The binder covers a patch of the peptide methionine sulfoxide reductase MsrB where several loops border a few strands, presenting a mix of aromatic, sulfur-bearing and polar side chains. All structures and outcomes described here are computed, and none has been measured.

Target sequence: MGKLNKTEREWQRELSPEEYRITRQKGTEPAFTGQYWNTKQSGTYVCRCCGTELFSSISKYDSGCGWPSFYKPINTTAIEEHDDFSHGMVRTEIVCHHCDAHLGHVFEDGPQPTGLRYCVNSASLQLKTDEKNDEETYP

Starting binder: QSLRERLVLQVKIMKKVLYDQLKEIAGLPQVKKQKKNFDKKVDEFFIAAKKGDEKELIKRYKEVKKLYNLYTL

Structure prediction before any mutation:
């Protein structure tokens, strides 16, 4: 429920350099290169850093952007939003509520029912597959 | 600054940011398609800017921004 507290050194020990750059230093993986941009497997996407559940595969869809895209978070408390004024444009950064891992950004160009696109670095996620429902696909 | 000047500046910034993000992966077919789509909308935007039609300018700006948001993270 509350914030996870780890030092920079603890994160650097636990994460690969690329995971650390993206999740702790607000980096961005190149489009079409991440593990999950075209993944269809069912399951729950958890925070790569702390394991908090962030997105269900049910909400994942093909946006054509080259990164994993979801139309809603798994619940109302998993994700925090912050204004991002970098690059002279206003965007909305999304982070893991529990550990503040950088995830990506949310946009208003998504599909129904929400109209939202949560666009997320694969390096910020880990898919926990649903072994009992491996045959099910999301729509 | 006028609306036209502000939007022109924003489109130039979007173009720079997008191209910087795409340079390492520029050889991918998906990225070549993204650049072609984006460049087309940028060209249409600047055509509108020369005409001075404010409604058209705003319309073309929104089209550029839509692709920028889709192609950057």
């Amino acid at each position: 429920m509350g914030k996870l507290n780890k030092t920079e050194r603890e994160w650097q020990r636990e994460l690969s350099p690329e995971e650390y750059r993206i999740t702790r230093q607000k980096g961005t993986e190149p489009a079409f290169t991440g593990q999950y941009w075209n993944t269809k497997q069912s399951g729950t996407y958890v925070c790569r850093c702390c394991g908090t559940e962030l997105f269900s595969s049910i909400s994942k869809y093909d946006s054509g952007c080259g990164w994993p895209s979801f139309y809603k978070p798994i619940n109302t408390t998993a994700i925090e939003e912050h204004d991002d004024f970098s690059h002279g444009m206003v965007r909305t950064e999304i982070v893991c509520h529990h550990c503040d891992a950088h995830l990506g950004h949310v946009f208003e160009d998504g599909p129904q029912p929400t109209g939202l696109r949560y666009c997320v670095n694969s390096a910020s996620l880990q898919l926990k597959t649903d072994e009992k429902n491996d045959e099910e696909t999301y729509p | 600054q006028s609306l036209r000047e502000r939007l022109v500046l924003q489109v130039k910034i979007m173009k720079k940011v997008l191209y910087d993000q795409l340079k390492e992966i520029a050889g991918l077919p998906q990225v070549k398609k993204q650049k072609k789509n984006f460049d087309k909308k940028v060209d249409e935007f600047f055509i509108a800017a020369k005409k001075g039609d404010e409604k058209e300018l705003i319309k073309r700006y929104k089209e550029v921004k839509k692709l920028y948001n889709l192609y950057t993270l």

The binder has three helices. From the first, Met14 and Val17 meet target Met89 and His87. Binder Ile25 lies against target Pro30 and Ala31, and the second helix covers target Phe32. From the third, Asn69 contacts target Phe107 and Arg117, while the terminal Leu73 sits among target Thr28, Trp67, Gly104, Cys119 and Asn121. Each trial mutates the reference, the best design so far, beginning with this one.

## Trial 1

Q10R with L22K gives a better predicted binder. In the first helix, Arg10 rests against target Met89, which glutamine only grazed, and Lys22 comes just within reach of target Ala31 and Trp67. Binder Tyr68 and Thr72 also engage target Arg91. Arginine's longer chain may help, though the mutations are not tested separately. Both enter the reference.

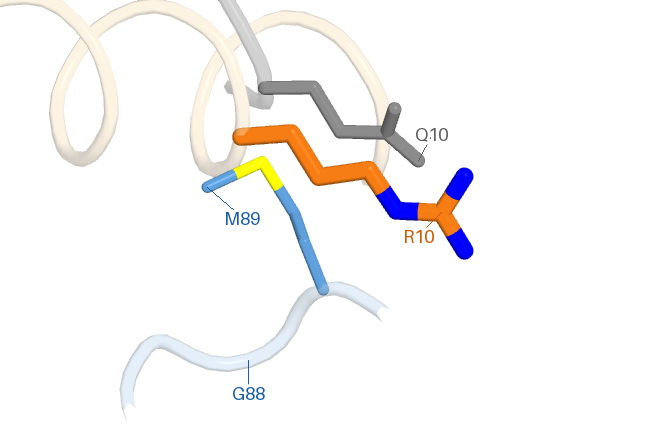
Q10R near target Gly88 and Met89, with the old side chain gray, the new one orange and target residues blue. In every panel, a dashed line is a polar contact in that particular model; some don't hold up in repeat predictions, and the text doesn't count them.

## Trial 2

Together, R10E, I13M and M14Y are predicted to be harmless, but bring no gain. Binder Glu10 loses target Met89, Met13 only brushes target Gly88, and Tyr14 takes over methionine's contact with Met89. That spot seems to accept an aromatic ring too. The reference stays.

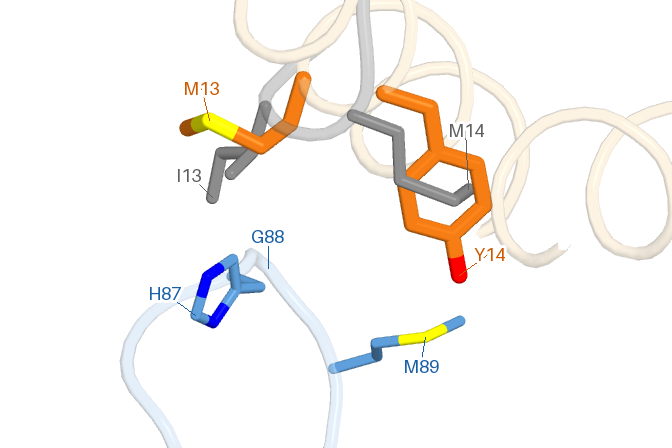
M14Y and I13M beside target His87, Gly88 and Met89.

## Trial 3

I13H, N69W and L73T make a far poorer predicted binder. It cannot be placed reliably, so only the old contacts offer clues. Binder Ile13 was peripheral, but Asn69 and Leu73 were well engaged. A small polar threonine may fill leucine's largely nonpolar niche badly, and tryptophan adds considerable bulk near target Phe107.

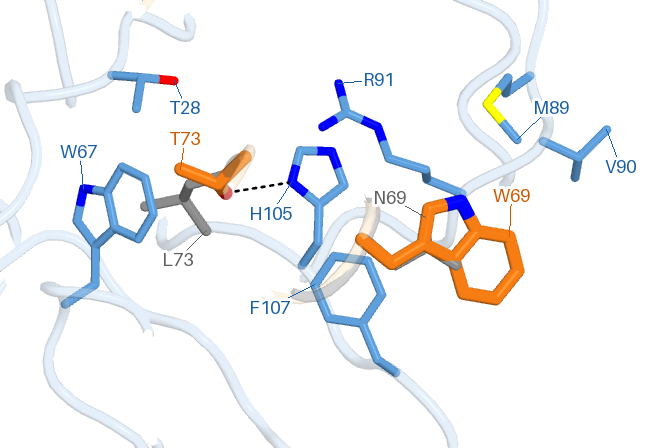
L73T and N69W with target Thr28, Trp67, Arg91 and Phe107.

## Trial 4

The pair Q30P and L70T is predicted to be very harmful, leaving no dependable model of the complex. Binder Gln30 lay against target Phe32, while Leu70 only skirted target Cys65 and Arg117 and their neighbors. Proline and threonine are both poor helix formers, so the damage could be to the binder's own shape.

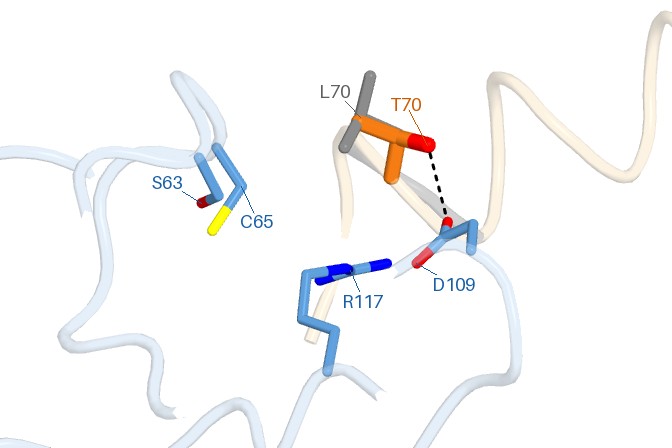
L70T near target Ser63, Cys65, Asp109 and Arg117.

## Trial 5

With Y68H, L70V and L73Y, the design is a much poorer predicted binder. Its position on the target is again uncertain. The mutations replace binder Tyr68, which covered target Met89 and Arg91, shorten the lightly engaged Leu70, and put a large ring into Leu73's niche. Crowding there is plausible but unproven.

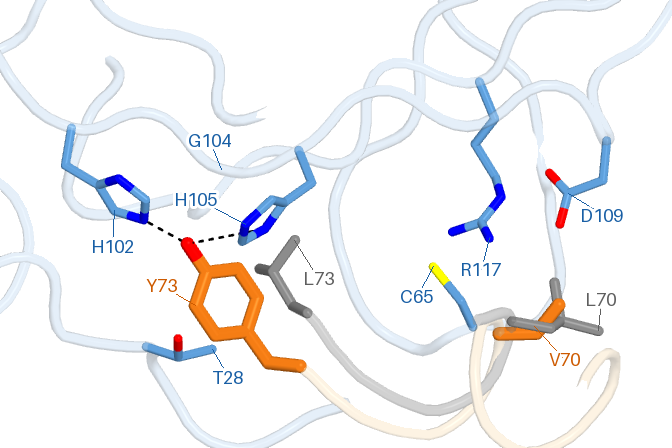
L73Y and L70V with target Thr28, Cys65, Gly104 and Arg117.

## Trial 6

V17I and N69L are predicted to be helpful together. Binder Ile17 keeps valine's contact with target His87. Leu69 retains the contact with target Phe107 and the backbone hydrogen bond to target Arg117, and adds target Arg91. Leucine probably suits a surface made of an aromatic ring and an arginine's aliphatic stem. Binder Tyr68 and Thr72 give up their hold on Arg91, and Tyr68 now hydrogen-bonds to His87. Both mutations are carried forward.

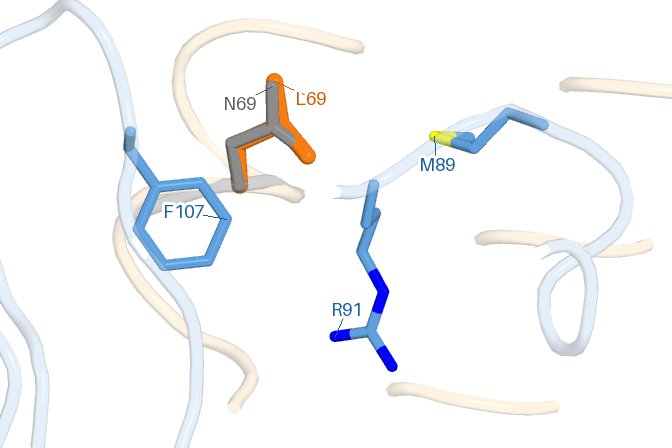
N69L beside target Met89, Arg91 and Phe107.

## Trial 7

Combining I25M, K65M and L69Y yields a far poorer predicted binder. Tyr69 keeps leucine's partners and even hydrogen-bonds to the backbone of target Val90. However, binder Met25 moves from target Pro30 and Ala31 to Phe32 and Thr33, and Met65 loses a faint contact with target Met89. Binder Gln34 loses both Phe32 and a hydrogen bond to the backbone of target Cys65, suggesting an unfavorable shift of the binder.

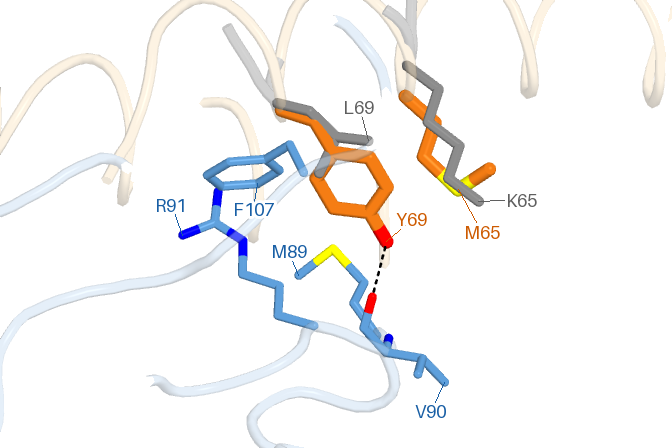
L69Y and K65M near target Met89, Val90, Arg91 and Phe107.

## Trial 8

L28I, K65F and L69V are predicted to be strongly harmful. Binder Ile28 settles on target Phe32, but Phe65 finds no lasting partner. The shorter Val69 holds target Phe107 while losing Arg91 and the backbone bond to Arg117. Binder Leu73 also trades its backbone bond to target Thr28 for one to Arg91, so the tail appears to be reseated.

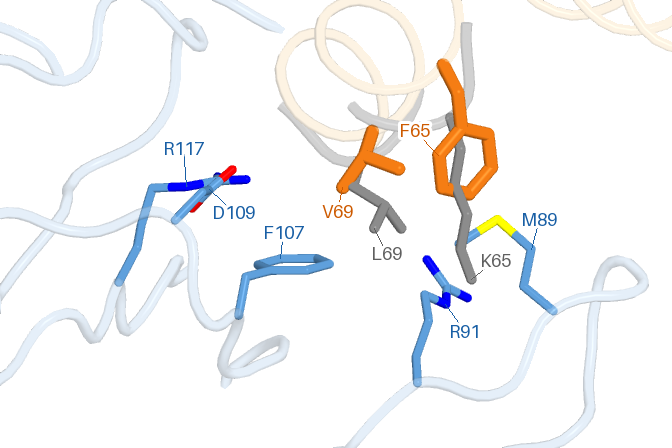
L69V and K65F with target Met89, Arg91, Phe107 and Arg117.

## Trial 9

I13E plus K65E produces a much poorer predicted binder. These binder positions lose only marginal contacts, with target His87 and Met89 respectively, and binder Tyr68 loses its hydrogen bond to His87. Such small changes hardly explain the drop, although the added negative charge could matter.

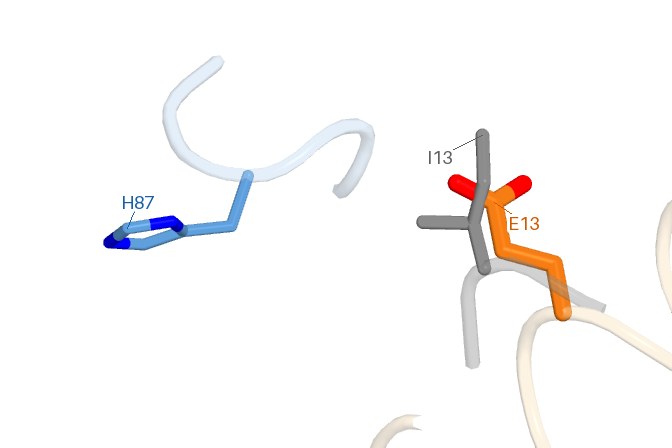
I13E near target His87.

## Trial 10

R6K and K65E are predicted to be harmful. Binder position 6 stays clear of the target, while Glu65 now lies against target Met89 and binder Tyr68 again loses its bond to target His87. The charge reversal at 65 is shared with the previous trial, which makes it a suspect without isolating it.

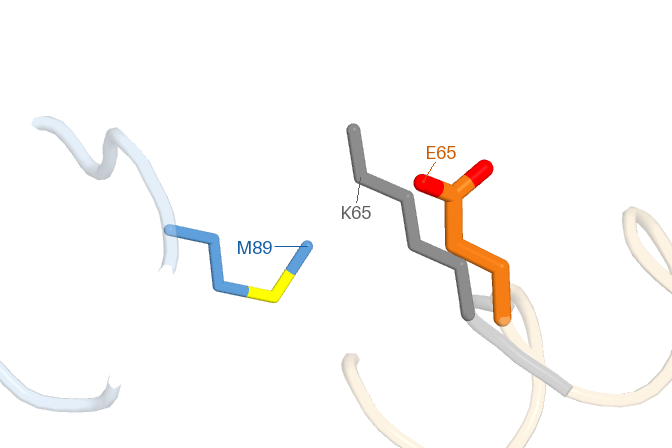
K65E beside target Met89.

## Trial 11

Introducing Q34M and L73P leaves a far poorer predicted binder, with no trustworthy placement. Methionine cannot make the side-chain hydrogen bonds that binder Gln34 offered to the backbone of target Gly64 and Cys65. Proline constrains the tail and removes the leucine that reached target Trp67 and Cys119. Either could be responsible.

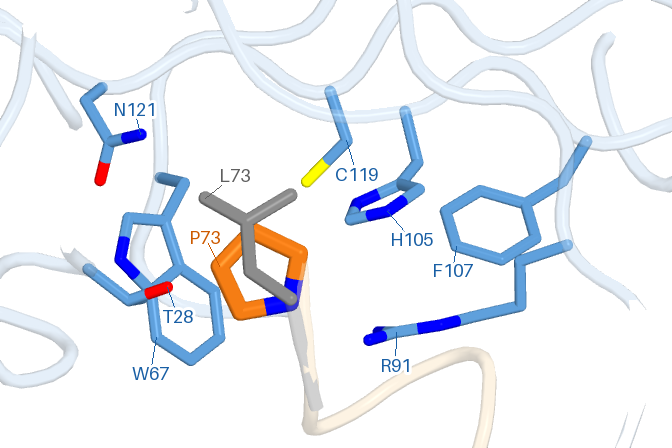
L73P among target Thr28, Trp67, Cys119 and Asn121.

## Trial 12

I17V with L73R is predicted to be very harmful. Binder Val17 falls away from target His87. Arg73 still touches target Thr28, Trp67 and Cys119, but loses Gly104, Asn121 and the backbone bond to Thr28. Since valine at 17 was workable earlier, the long, charged arginine in leucine's niche is the likelier cause.

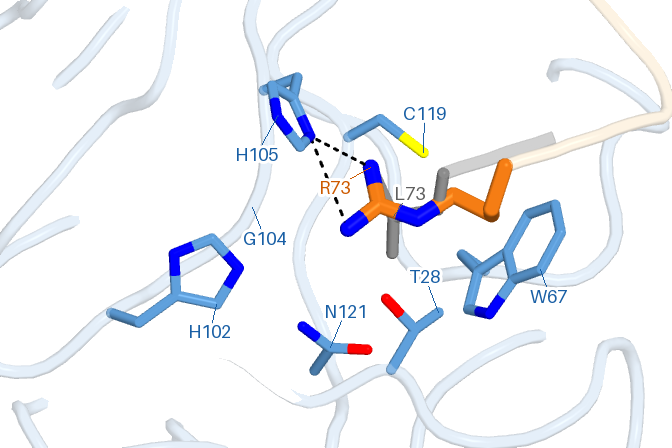
L73R among target Thr28, Trp67, Gly104, Cys119 and Asn121.

## Trial 13

I13E, I25V and Y68F give a better predicted binder. Glu13 remains at the rim, skimming target His87 and Gly88. Binder Val25 keeps target Pro30 but releases Ala31, and Phe68 keeps target Met89 but releases His87. The contacts do not explain the gain. Still, Glu13 is evidently tolerable here, and Tyr68's hydrogen bond is dispensable, which weakens its loss as an explanation for earlier setbacks. All three mutations join the reference.

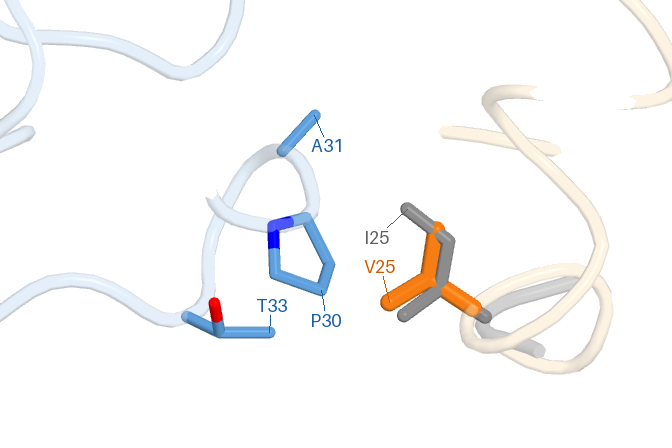
I25V beside target Pro30, Ala31 and Thr33.

## Trial 14

The set E13S, L69G and Y71W is predicted to be severely harmful. Binder Ser13 gains target Met89 and a hydrogen bond to the backbone of His87, while Trp71 remains peripheral near target Trp67. Gly69 keeps the backbone bond to target Arg117 but has no side chain to cover Arg91 and Phe107, and may loosen the helix. Binder Leu73 loses its bond to target Thr28.

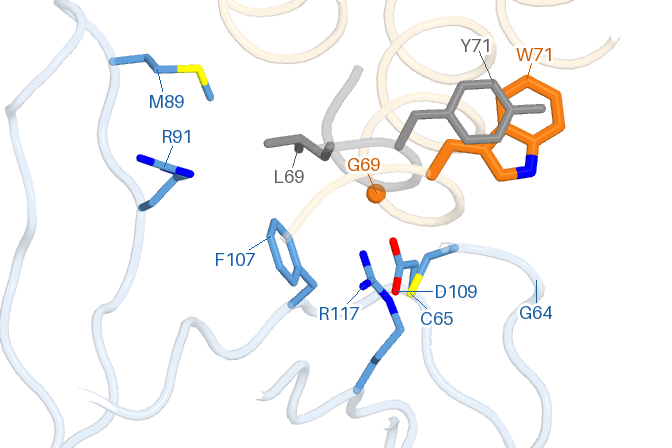
L69G and Y71W with target Cys65, Arg91, Phe107 and Arg117.

## Trial 15

A far poorer predicted binder results from I17L, E24H and L28F. Binder Leu17 still meets target His87, His24 loses a slight contact with target Pro30, and Phe28 rests on target Phe32. None of this looks damaging locally, but binder Leu73's backbone bond switches from target Thr28 to Arg91, hinting at a wider displacement.

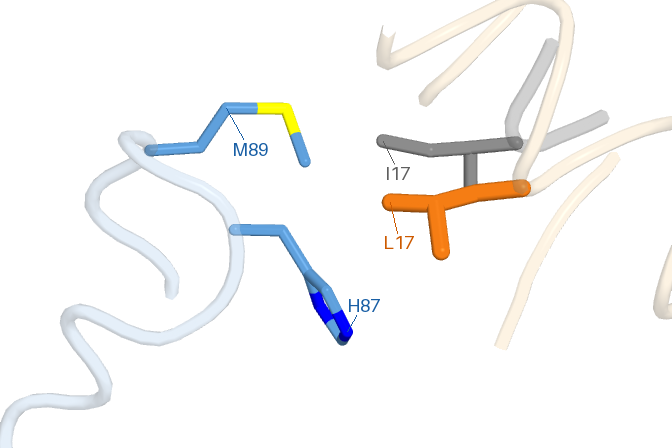
I17L near target His87 and Met89.

## Trial 16

V25E, L28P and L70I are predicted to be highly harmful. Binder Glu25 leaves target Pro30, whose nonpolar ring is a poor partner for a carboxylate. Pro28 contacts target Phe32, and Ile70 stays marginal. Binder Gln34 loses Phe32 and its bond to target Cys65, and Leu73 its bond to target Thr28, perhaps because the altered loop repositions the helices.

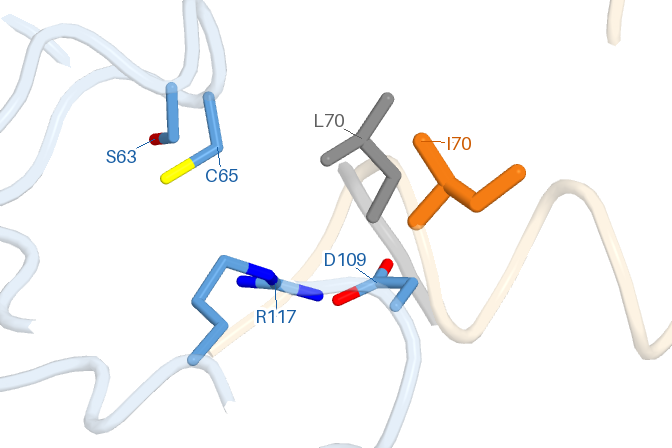
L70I near target Ser63, Cys65, Asp109 and Arg117.

## Trial 17

R10E, I17W and L69W make a poorer predicted binder. Glu10 loses a faint contact with target Gly88. Both tryptophans keep their predecessors' partners and spread onto target Met89, which binder Met14 then loses. Binder Leu73's backbone bond again moves from target Thr28 to Arg91. The bulky rings may displace useful contacts as they add new ones.

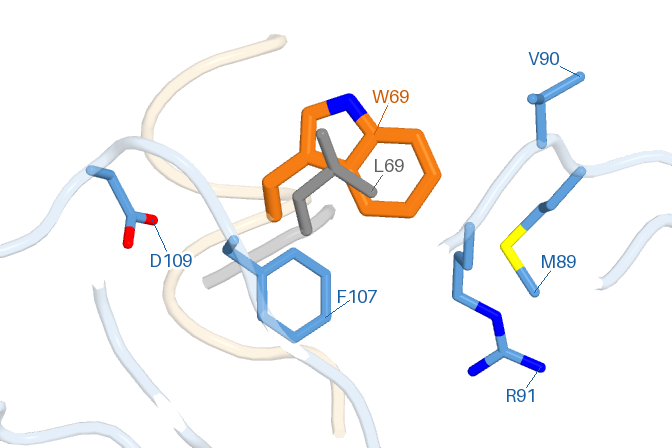
L69W with target Met89, Arg91 and Phe107.

## What the target wants

The best design is that of trial 13, a far better predicted binder than the start, with a confidently modelled interface. It carries Q10R, I13E, V17I, L22K, I25V, Y68F and N69L.

Final binder: QSLRERLVLRVKEMKKILYDQKKEVAGLPQVKKQKKNFDKKVDEFFIAAKKGDEKELIKRYKEVKKLFLLYTL

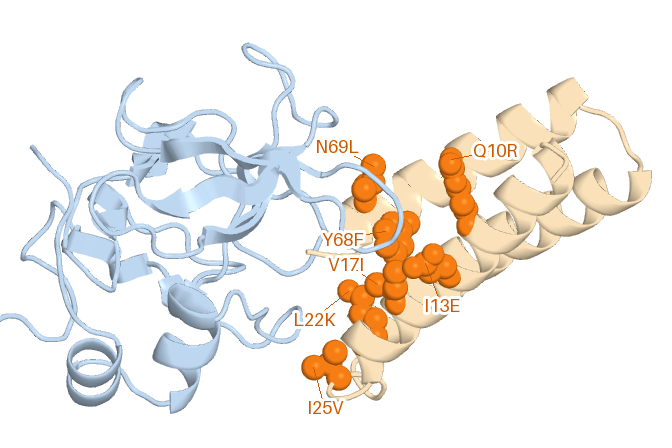
The final complex, with the target pale blue, the binder pale orange and side chains that differ from the start as orange spheres.

The predictions favor leucine at binder position 73, seated by target Trp67 and Cys119 and bonded through its backbone to Thr28. Every design replacing it fares far worse, though always alongside other mutations. At binder position 69 they favor leucine across target Arg91 and Phe107, with the backbone bond to Arg117 intact.

Elsewhere they favor moderate nonpolar side chains: binder Met14 and Phe68 on target Met89, Ile17 on target His87, and Val25 on target Pro30. Binder Gln30, Val31 and Gln34 cover target Phe32, with Gln34's polar tip bonding to the backbone of target Gly64 and Cys65.

More tentatively, they argue against replacing binder Leu28, Lys65 or Leu70, against proline or glycine at the interface, and against added bulk that gains a local contact while unseating Gln34 or Leu73.